# Substitutions in a minibinder against Arabidopsis BOLA1

The target was the chloroplastic protein BOLA1 from Arabidopsis thaliana.

Target sequence: AMSSVEKTGSDSGAIENRASRMREKLQKELEPVELVIEDVSYQHAGHAGMKGRTDDETHFNVKIVSKGFEGMNLVKRHRLVYHLLREELDTGLHALSIVSKTPSESPSKD

Starting binder sequence: MWELRLEWSDGLRLVYANPSKDVIFDTQRQMSKSFRNMKKAEGLTMTLRAIIYEDGVVVFTEDN

Predicted starting complex, target first:
Amino acid sequence: AMSSVEKTGSDSGAIENRASRMREKLQKELEPVELVIEDVSYQHAGHAGMKGRTDDETHFNVKIVSKGFEGMNLVKRHRLVYHLLREELDTGLHALSIVSKTPSESPSKD
Amino acid sequence: MWELRLEWSDGLRLVYANPSKDVIFDTQRQMSKSFRNMKKAEGLTMTLRAIIYEDGVVVFTEDN
């Protein structure tokens, strides 16, 4: 693995890619058994009023399966994720739809 | 396009966006229920305002 060092991310230039930064942060802090990050910014046309670059990684769907959510109700889980991604939310991430589960709530794949 | 904005009285805000009305309203109901349960269990004074938009127009609000 590591093709050495995680430069596998999405690849193009890790710094320019919000998805890669989010993945790194969530992996590090929640050690998820499943993490899916989907950029859905293409739906921006009806929500103008943001900066002029409407496809610039402003809207994401994120699924996180992590034991770090154990003991937390839904509000606490979503606020935790929001806190972890605050830097992105402060710098251009507009909307973040979160599915947060513990491993027991999400069947392991076979 | 449907959006749900959650504004907690401590200043945190979160926006969910989804093309499905059902997804957004289900999310709103789950968050409100979870928040009410948390307030009851923990005696919180925090409040939550939920706002749902259809194509940028407010169609639902709930304050607790």

Every complex described here was modeled, and every binding outcome is a prediction from those models rather than a measurement.

## Round 1: Y16F

The binder substitution Y16F left predicted affinity about the same. On strand 2, Y16 had hydrogen-bonded to target H78 and rested against H78 and S97. Phenylalanine lost the bond but kept the packing, suggesting that the hydroxyl added little. The starting design remained the baseline.

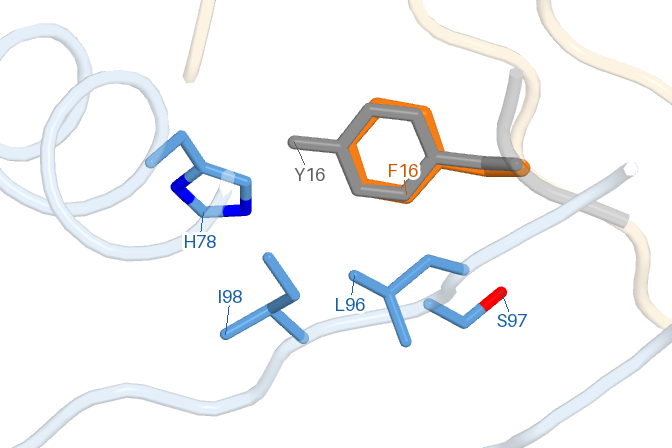
Binder Y16F is shown with the old side chain in gray, the new one in orange, and target H78, L96, S97 and I98 in blue. Each close-up shows one of several predicted models, with close polar atoms joined by dashes; a bond that most other predictions lack is treated as absent in the text.

## Round 2: E3L and Y16L

With E3L and Y16L together, predicted binding was weaker. Binder E3, on strand 1, had only grazed target H59 and H94, while Y16 had lain against target H78 and S97. The variant could not be placed reliably, so loss of the aromatic ring was only a possible explanation. Neither substitution was kept.

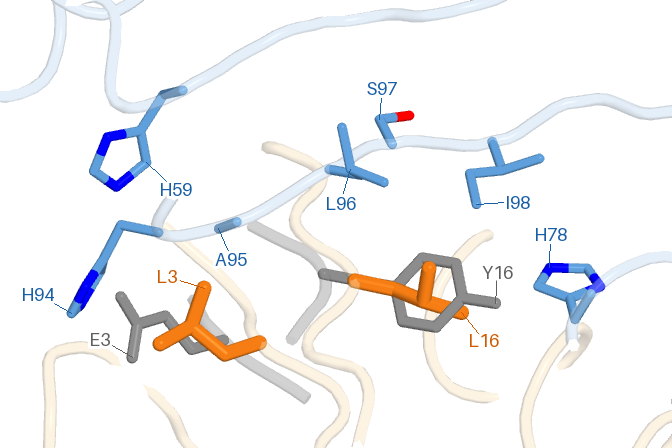
Binder Y16L and E3L appear with target H59, H78 and H94 through I98.

## Round 3: W8F

Predicted affinity rose sharply with W8F. On strand 1, phenylalanine met the same target residues as tryptophan, V75 and R79. The gains came elsewhere: binder L14 reached target H78, binder V15 made a backbone hydrogen bond to target Y82, and binder S34 settled against target V75. The smaller ring may have let its neighbors sit closer to the target helix. This variant became the baseline.

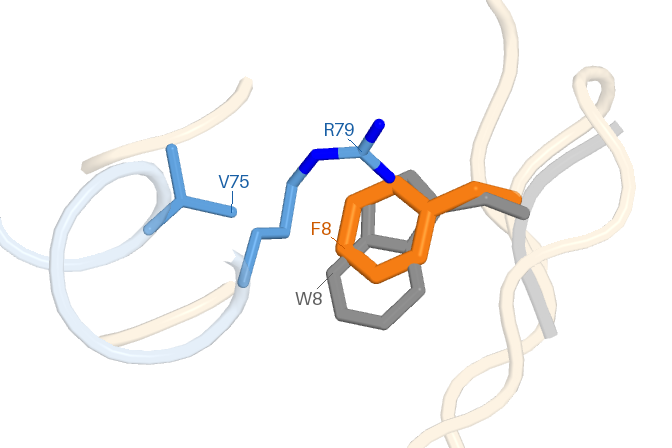
Binder W8F is shown beside target V75 and R79.

## Round 4: L14F and K40E

Combining L14F with K40E was predicted to be harmless but no improvement. On strand 2, L14 had contacted target H78 and Y82, and phenylalanine added R79. Position 40, on the binder helix, made no lasting contact with either side chain. Binder S34 gained hydrogen bonding to target N73, while binder S34 and M38 lost their packing against target V75. The baseline was unchanged.

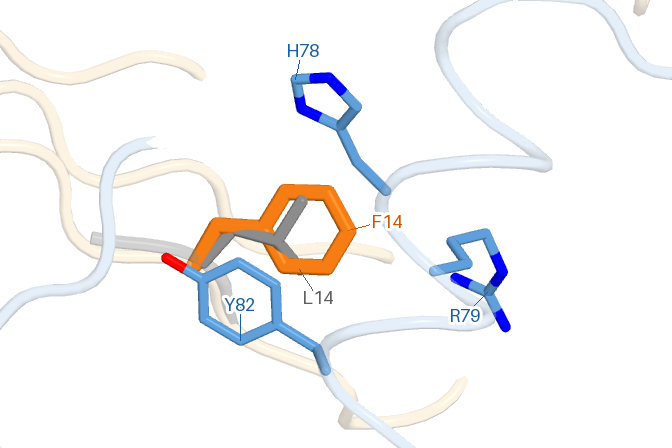
Binder L14F is drawn with target H78, R79 and Y82.

## Round 5: D10K, A17S and S34L

Predicted affinity fell steeply with D10K, A17S and S34L. Binder D10, in a loop, had formed a salt bridge with target R79. Binder S34, on the helix, had hydrogen-bonded to the backbone of target L74 and V75, while A17 on strand 2 had made only glancing contacts.

No dependable arrangement emerged for the variant. Lysine could repel the arginine, and leucine lacks serine's hydroxyl, but their effects could not be separated. The set was discarded.

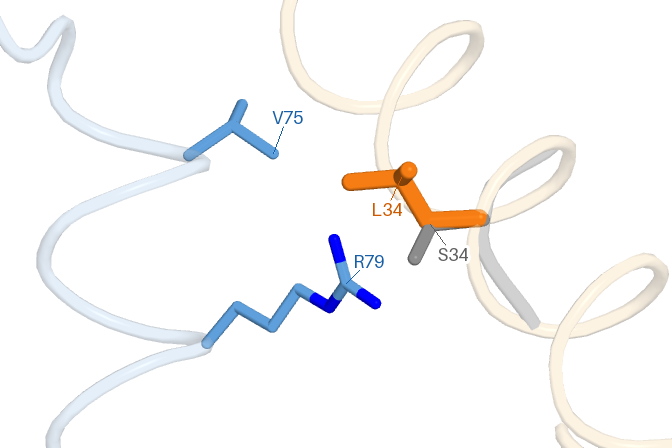
Binder S34L is shown near target V75 and R79, with the old binder overlaid on the new pose.

## Round 6: L14F

On its own, L14F was predicted to weaken binding. The ring again added target R79 to leucine's contacts with H78 and Y82. Among other shifts, binder F8 lost target R79 and binder S34 lost its packing against target V75, so the bulky ring may have disturbed its neighbors. Comparison with round 4 suggested that K40E had offset the cost, though no direct contact explained how. The baseline stayed.

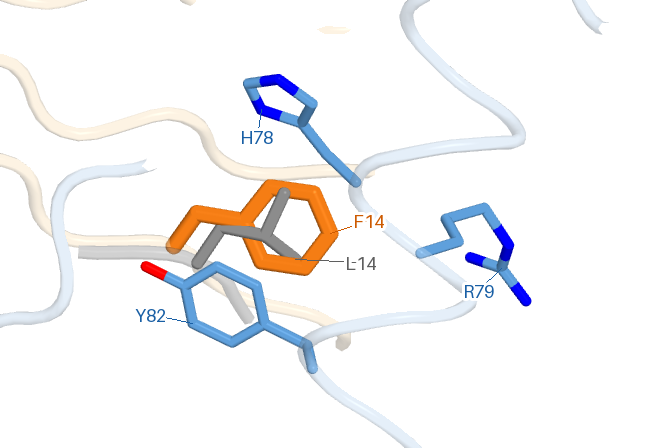
Target H78, R79 and Y82 accompany binder L14F.

## Round 7: L12M

L12M probably decreased predicted affinity. On strand 2, L12 had leaned against target R79, and methionine reached Y82 as well. New hydrogen bonds joined binder E3 to target H44 and the backbone of binder V15 to that of target S97. However, packing was lost between binder M1 and target H44, and between binder S34 and target V75. These mixed changes gave no clear explanation, and the substitution was not adopted.

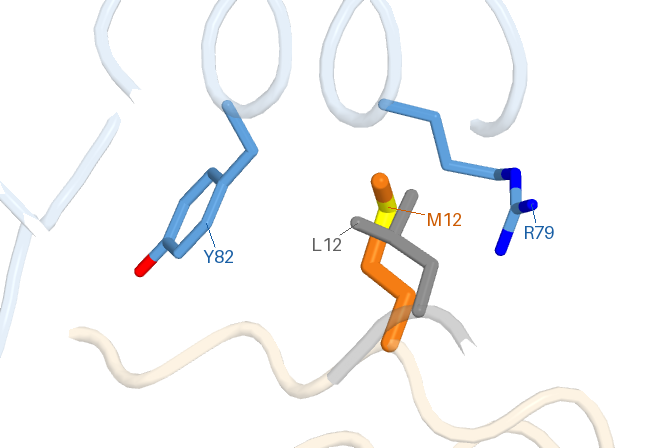
Binder L12M is shown with target R79 and Y82.

## Round 8: L12D, A17L and M38H

Predicted binding was much weaker with L12D, A17L and M38H. Binder D12 stayed against target R79 and added salt bridges to R79 and R86. Binder L17 pressed against target H59 and A95, which alanine had only brushed. On the binder helix, H38 gained a hydrogen bond to target N73 but lost methionine's contact with V75.

Meanwhile, binder V15 lost its backbone hydrogen bond to target L96 and its contact with A95, and binder Y16 no longer lay against target H78. Disrupted pairing with the target strand may have outweighed the new contacts. All three were dropped.

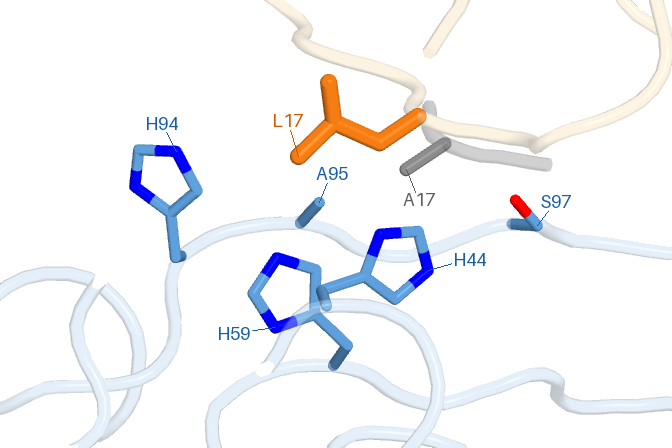
Binder A17L appears among target H44, H59, H94, A95 and S97.

## Round 9: Y16F and P19K

Predicted affinity increased with Y16F and P19K. Binder F16 again kept its contacts with target H78 and S97 without the hydrogen bond. In a binder loop, K19 only skimmed target Q43, as proline had, and binder S34 lost its packing against target V75. The contacts did not account for the gain. The pair joined W8F in the baseline.

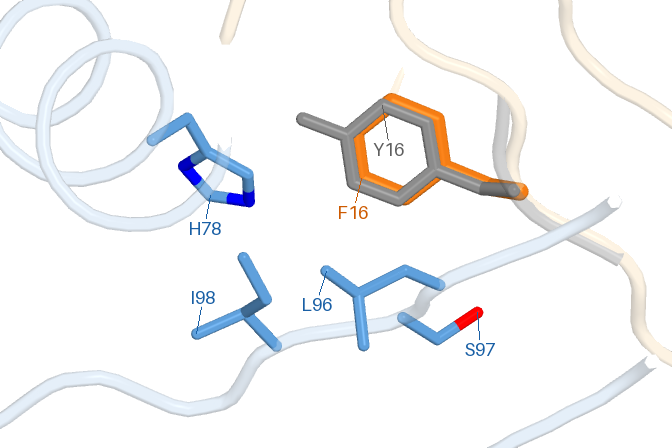
Binder Y16F is drawn beside target H78, L96, S97 and I98.

## Round 10: F8W, V15L and S34Y

The combination of F8W, V15L and S34Y was predicted to be very harmful. Binder F8 had contacted target V75 and R79, and binder S34 had hydrogen-bonded to the V75 backbone. Binder V15 had rested against target H94 and A95, with backbone hydrogen bonds to Y82 and L96.

The new complex was too uncertain to interpret. F8W reversed an earlier gain, and the larger side chains at 15 and 34 may have added crowding. The baseline was retained.

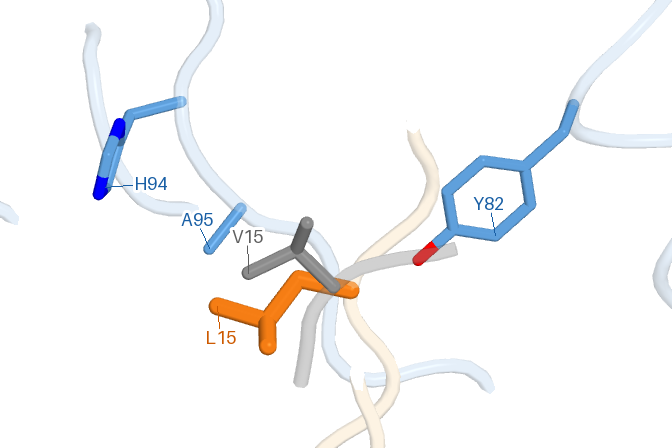
Binder V15L is shown with target Y82, H94 and A95.

## Round 11: F16Y

Predicted binding held about steady with F16Y. Tyrosine restored the hydrogen bond to target H78 and stayed against that residue, but lost phenylalanine's contact with target S97. As in round 1, the two rings seemed interchangeable, which pointed to P19K as the source of the gain in round 9. The baseline kept F16.

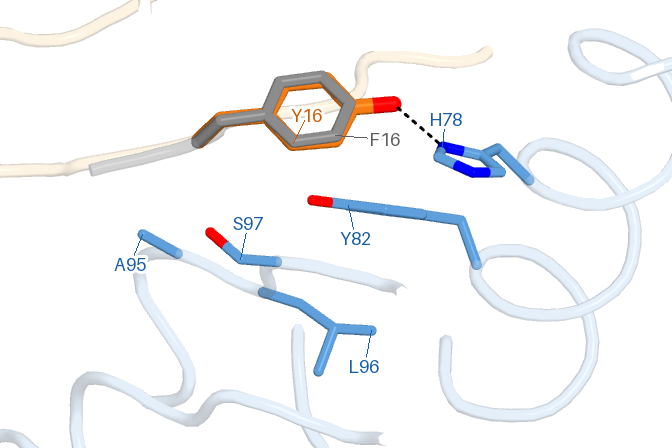
Binder F16Y appears with target H78, Y82, A95, L96 and S97.

## Round 12: R5Q, V15W and M31W

R5Q, V15W and M31W together brought a large decrease in predicted affinity. Binder R5, on strand 1, had scarcely reached target H94. Binder V15 had paired with the target strand at L96, and M31 on the binder helix had nestled against target L74, V75 and H78. Modeling gave no trustworthy placement for the variant. Tryptophan may have been too large at either site, and none of the three was kept.

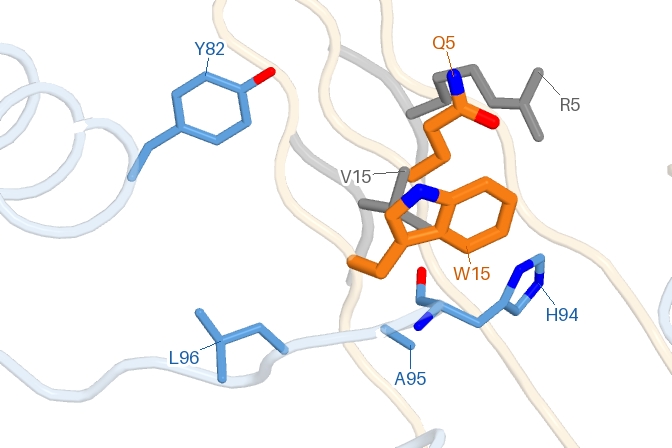
Binder V15W and R5Q are drawn with target Y82, H94, A95 and L96.

## Round 13: L12M, L14M and F16Y

Together, L12M, L14M and F16Y were predicted to strengthen binding slightly. Binder M12 extended leucine's contact with target R79 to Y82 and H83, while binder M14 kept target H78 and Y82 and added R79. Binder Y16 regained its hydrogen bond to target H78, and binder S34 again sat against target V75.

Two flexible methionines may have fitted the target helix well as a pair. Since L12M alone had probably been unfavorable and L14M was not tested alone, the credit belonged to the combination, which became the baseline.

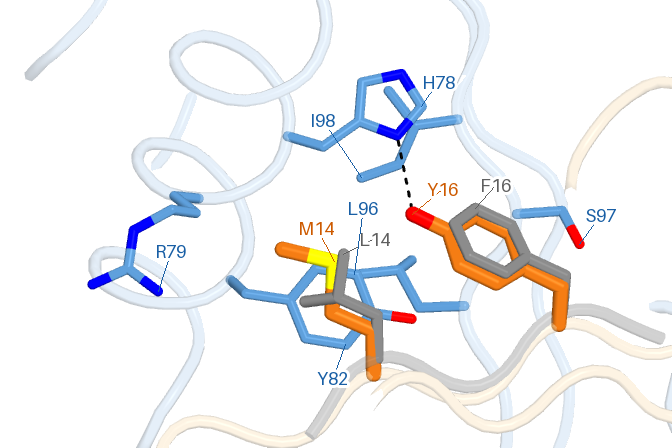
Binder F16Y and L14M are shown with target H78, R79, Y82 and L96 through I98.

## Round 14: M31L and E42D

Predicted affinity fell slightly with M31L and E42D. Binder L31 kept methionine's contacts with target L74, V75 and H78. Farther along the binder helix, D42 lost glutamate's salt bridge to target K76, plausibly because aspartate is shorter. Binder M1, M38 and M46 also lost contact with target H44, K76 and R79, respectively. Neither substitution was tested separately, and both were set aside.

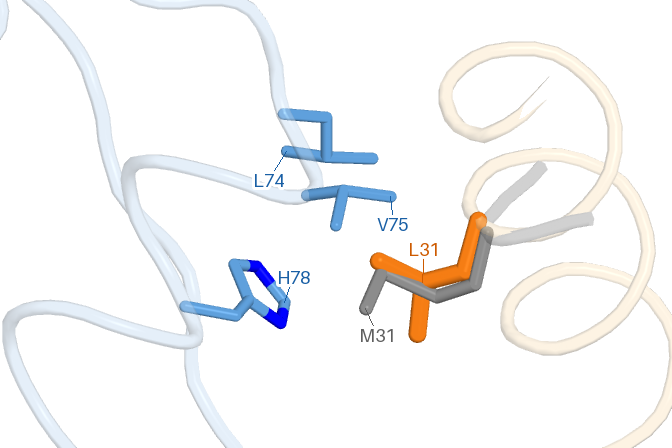
Binder M31L appears beside target L74, V75 and H78.

## Round 15: F35D

F35D made little difference to predicted affinity. On the binder helix, F35 had lain against target V75, which aspartate hardly reached. Binder M1 gained contact with target Q43, and binder M38 with target N73. Either the ring contributed little or these shifts compensated for it. The baseline kept F35.

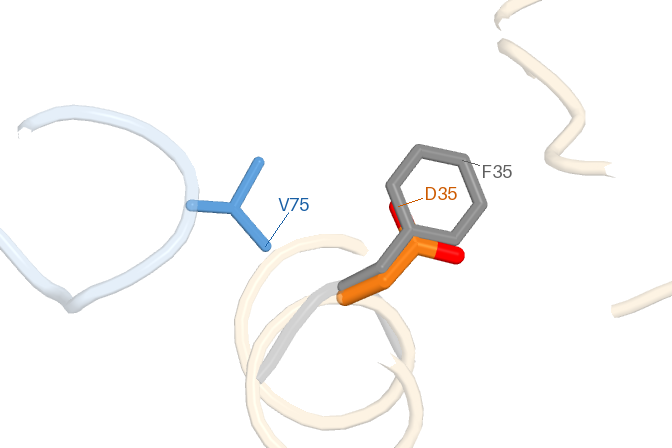
Binder F35D is shown with target V75.

## The final design

The best design came from round 13 and differed from the start by W8F, L12M, L14M and P19K. Its predicted binding was far stronger than that of the starting design, and its interface was modeled with confidence.

Final binder sequence: MWELRLEFSDGMRMVYANKSKDVIFDTQRQMSKSFRNMKKAEGLTMTLRAIIYEDGVVVFTEDN

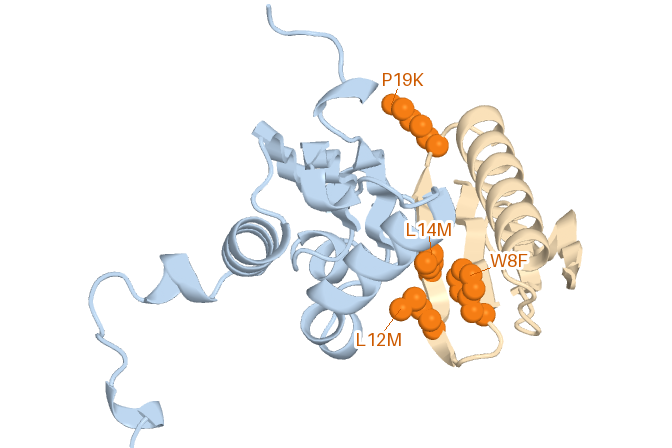
The whole final complex shows the target in pale blue and the binder in pale orange, with side chains that differ from the start as orange spheres.

## What the predictions favor

The predictions favored a binder that covered the target helix from L74 to H83 while pairing with the target strand at L96. Against the helix, phenylalanine was much preferred to tryptophan at binder position 8. Flexible nonpolar side chains suited binder positions 12 and 14, with a small advantage for two methionines alongside Y16. Either tyrosine or phenylalanine served at binder position 16, beside target H78. Binder V15 supplied the strand pairing, and K19 appeared helpful for reasons the contacts did not reveal.

On the binder helix, the favored design kept nonpolar M31 and M38 around target V75, with small, polar S34 hydrogen-bonded to the target backbone. Binder F35 was replaceable by aspartate. Acidic binder residues D10 and E42 complemented target R79 and K76.

The predictions argued against L14F alone, and probably L12M alone. They also disfavored combinations that enlarged binder V15 or S34, removed the ring at 16, reversed the charge at 10 or, more mildly, shortened E42, although those effects were not isolated. Extra contacts, even salt bridges, were not favored in a variant that gave up the backbone pairing with target L96.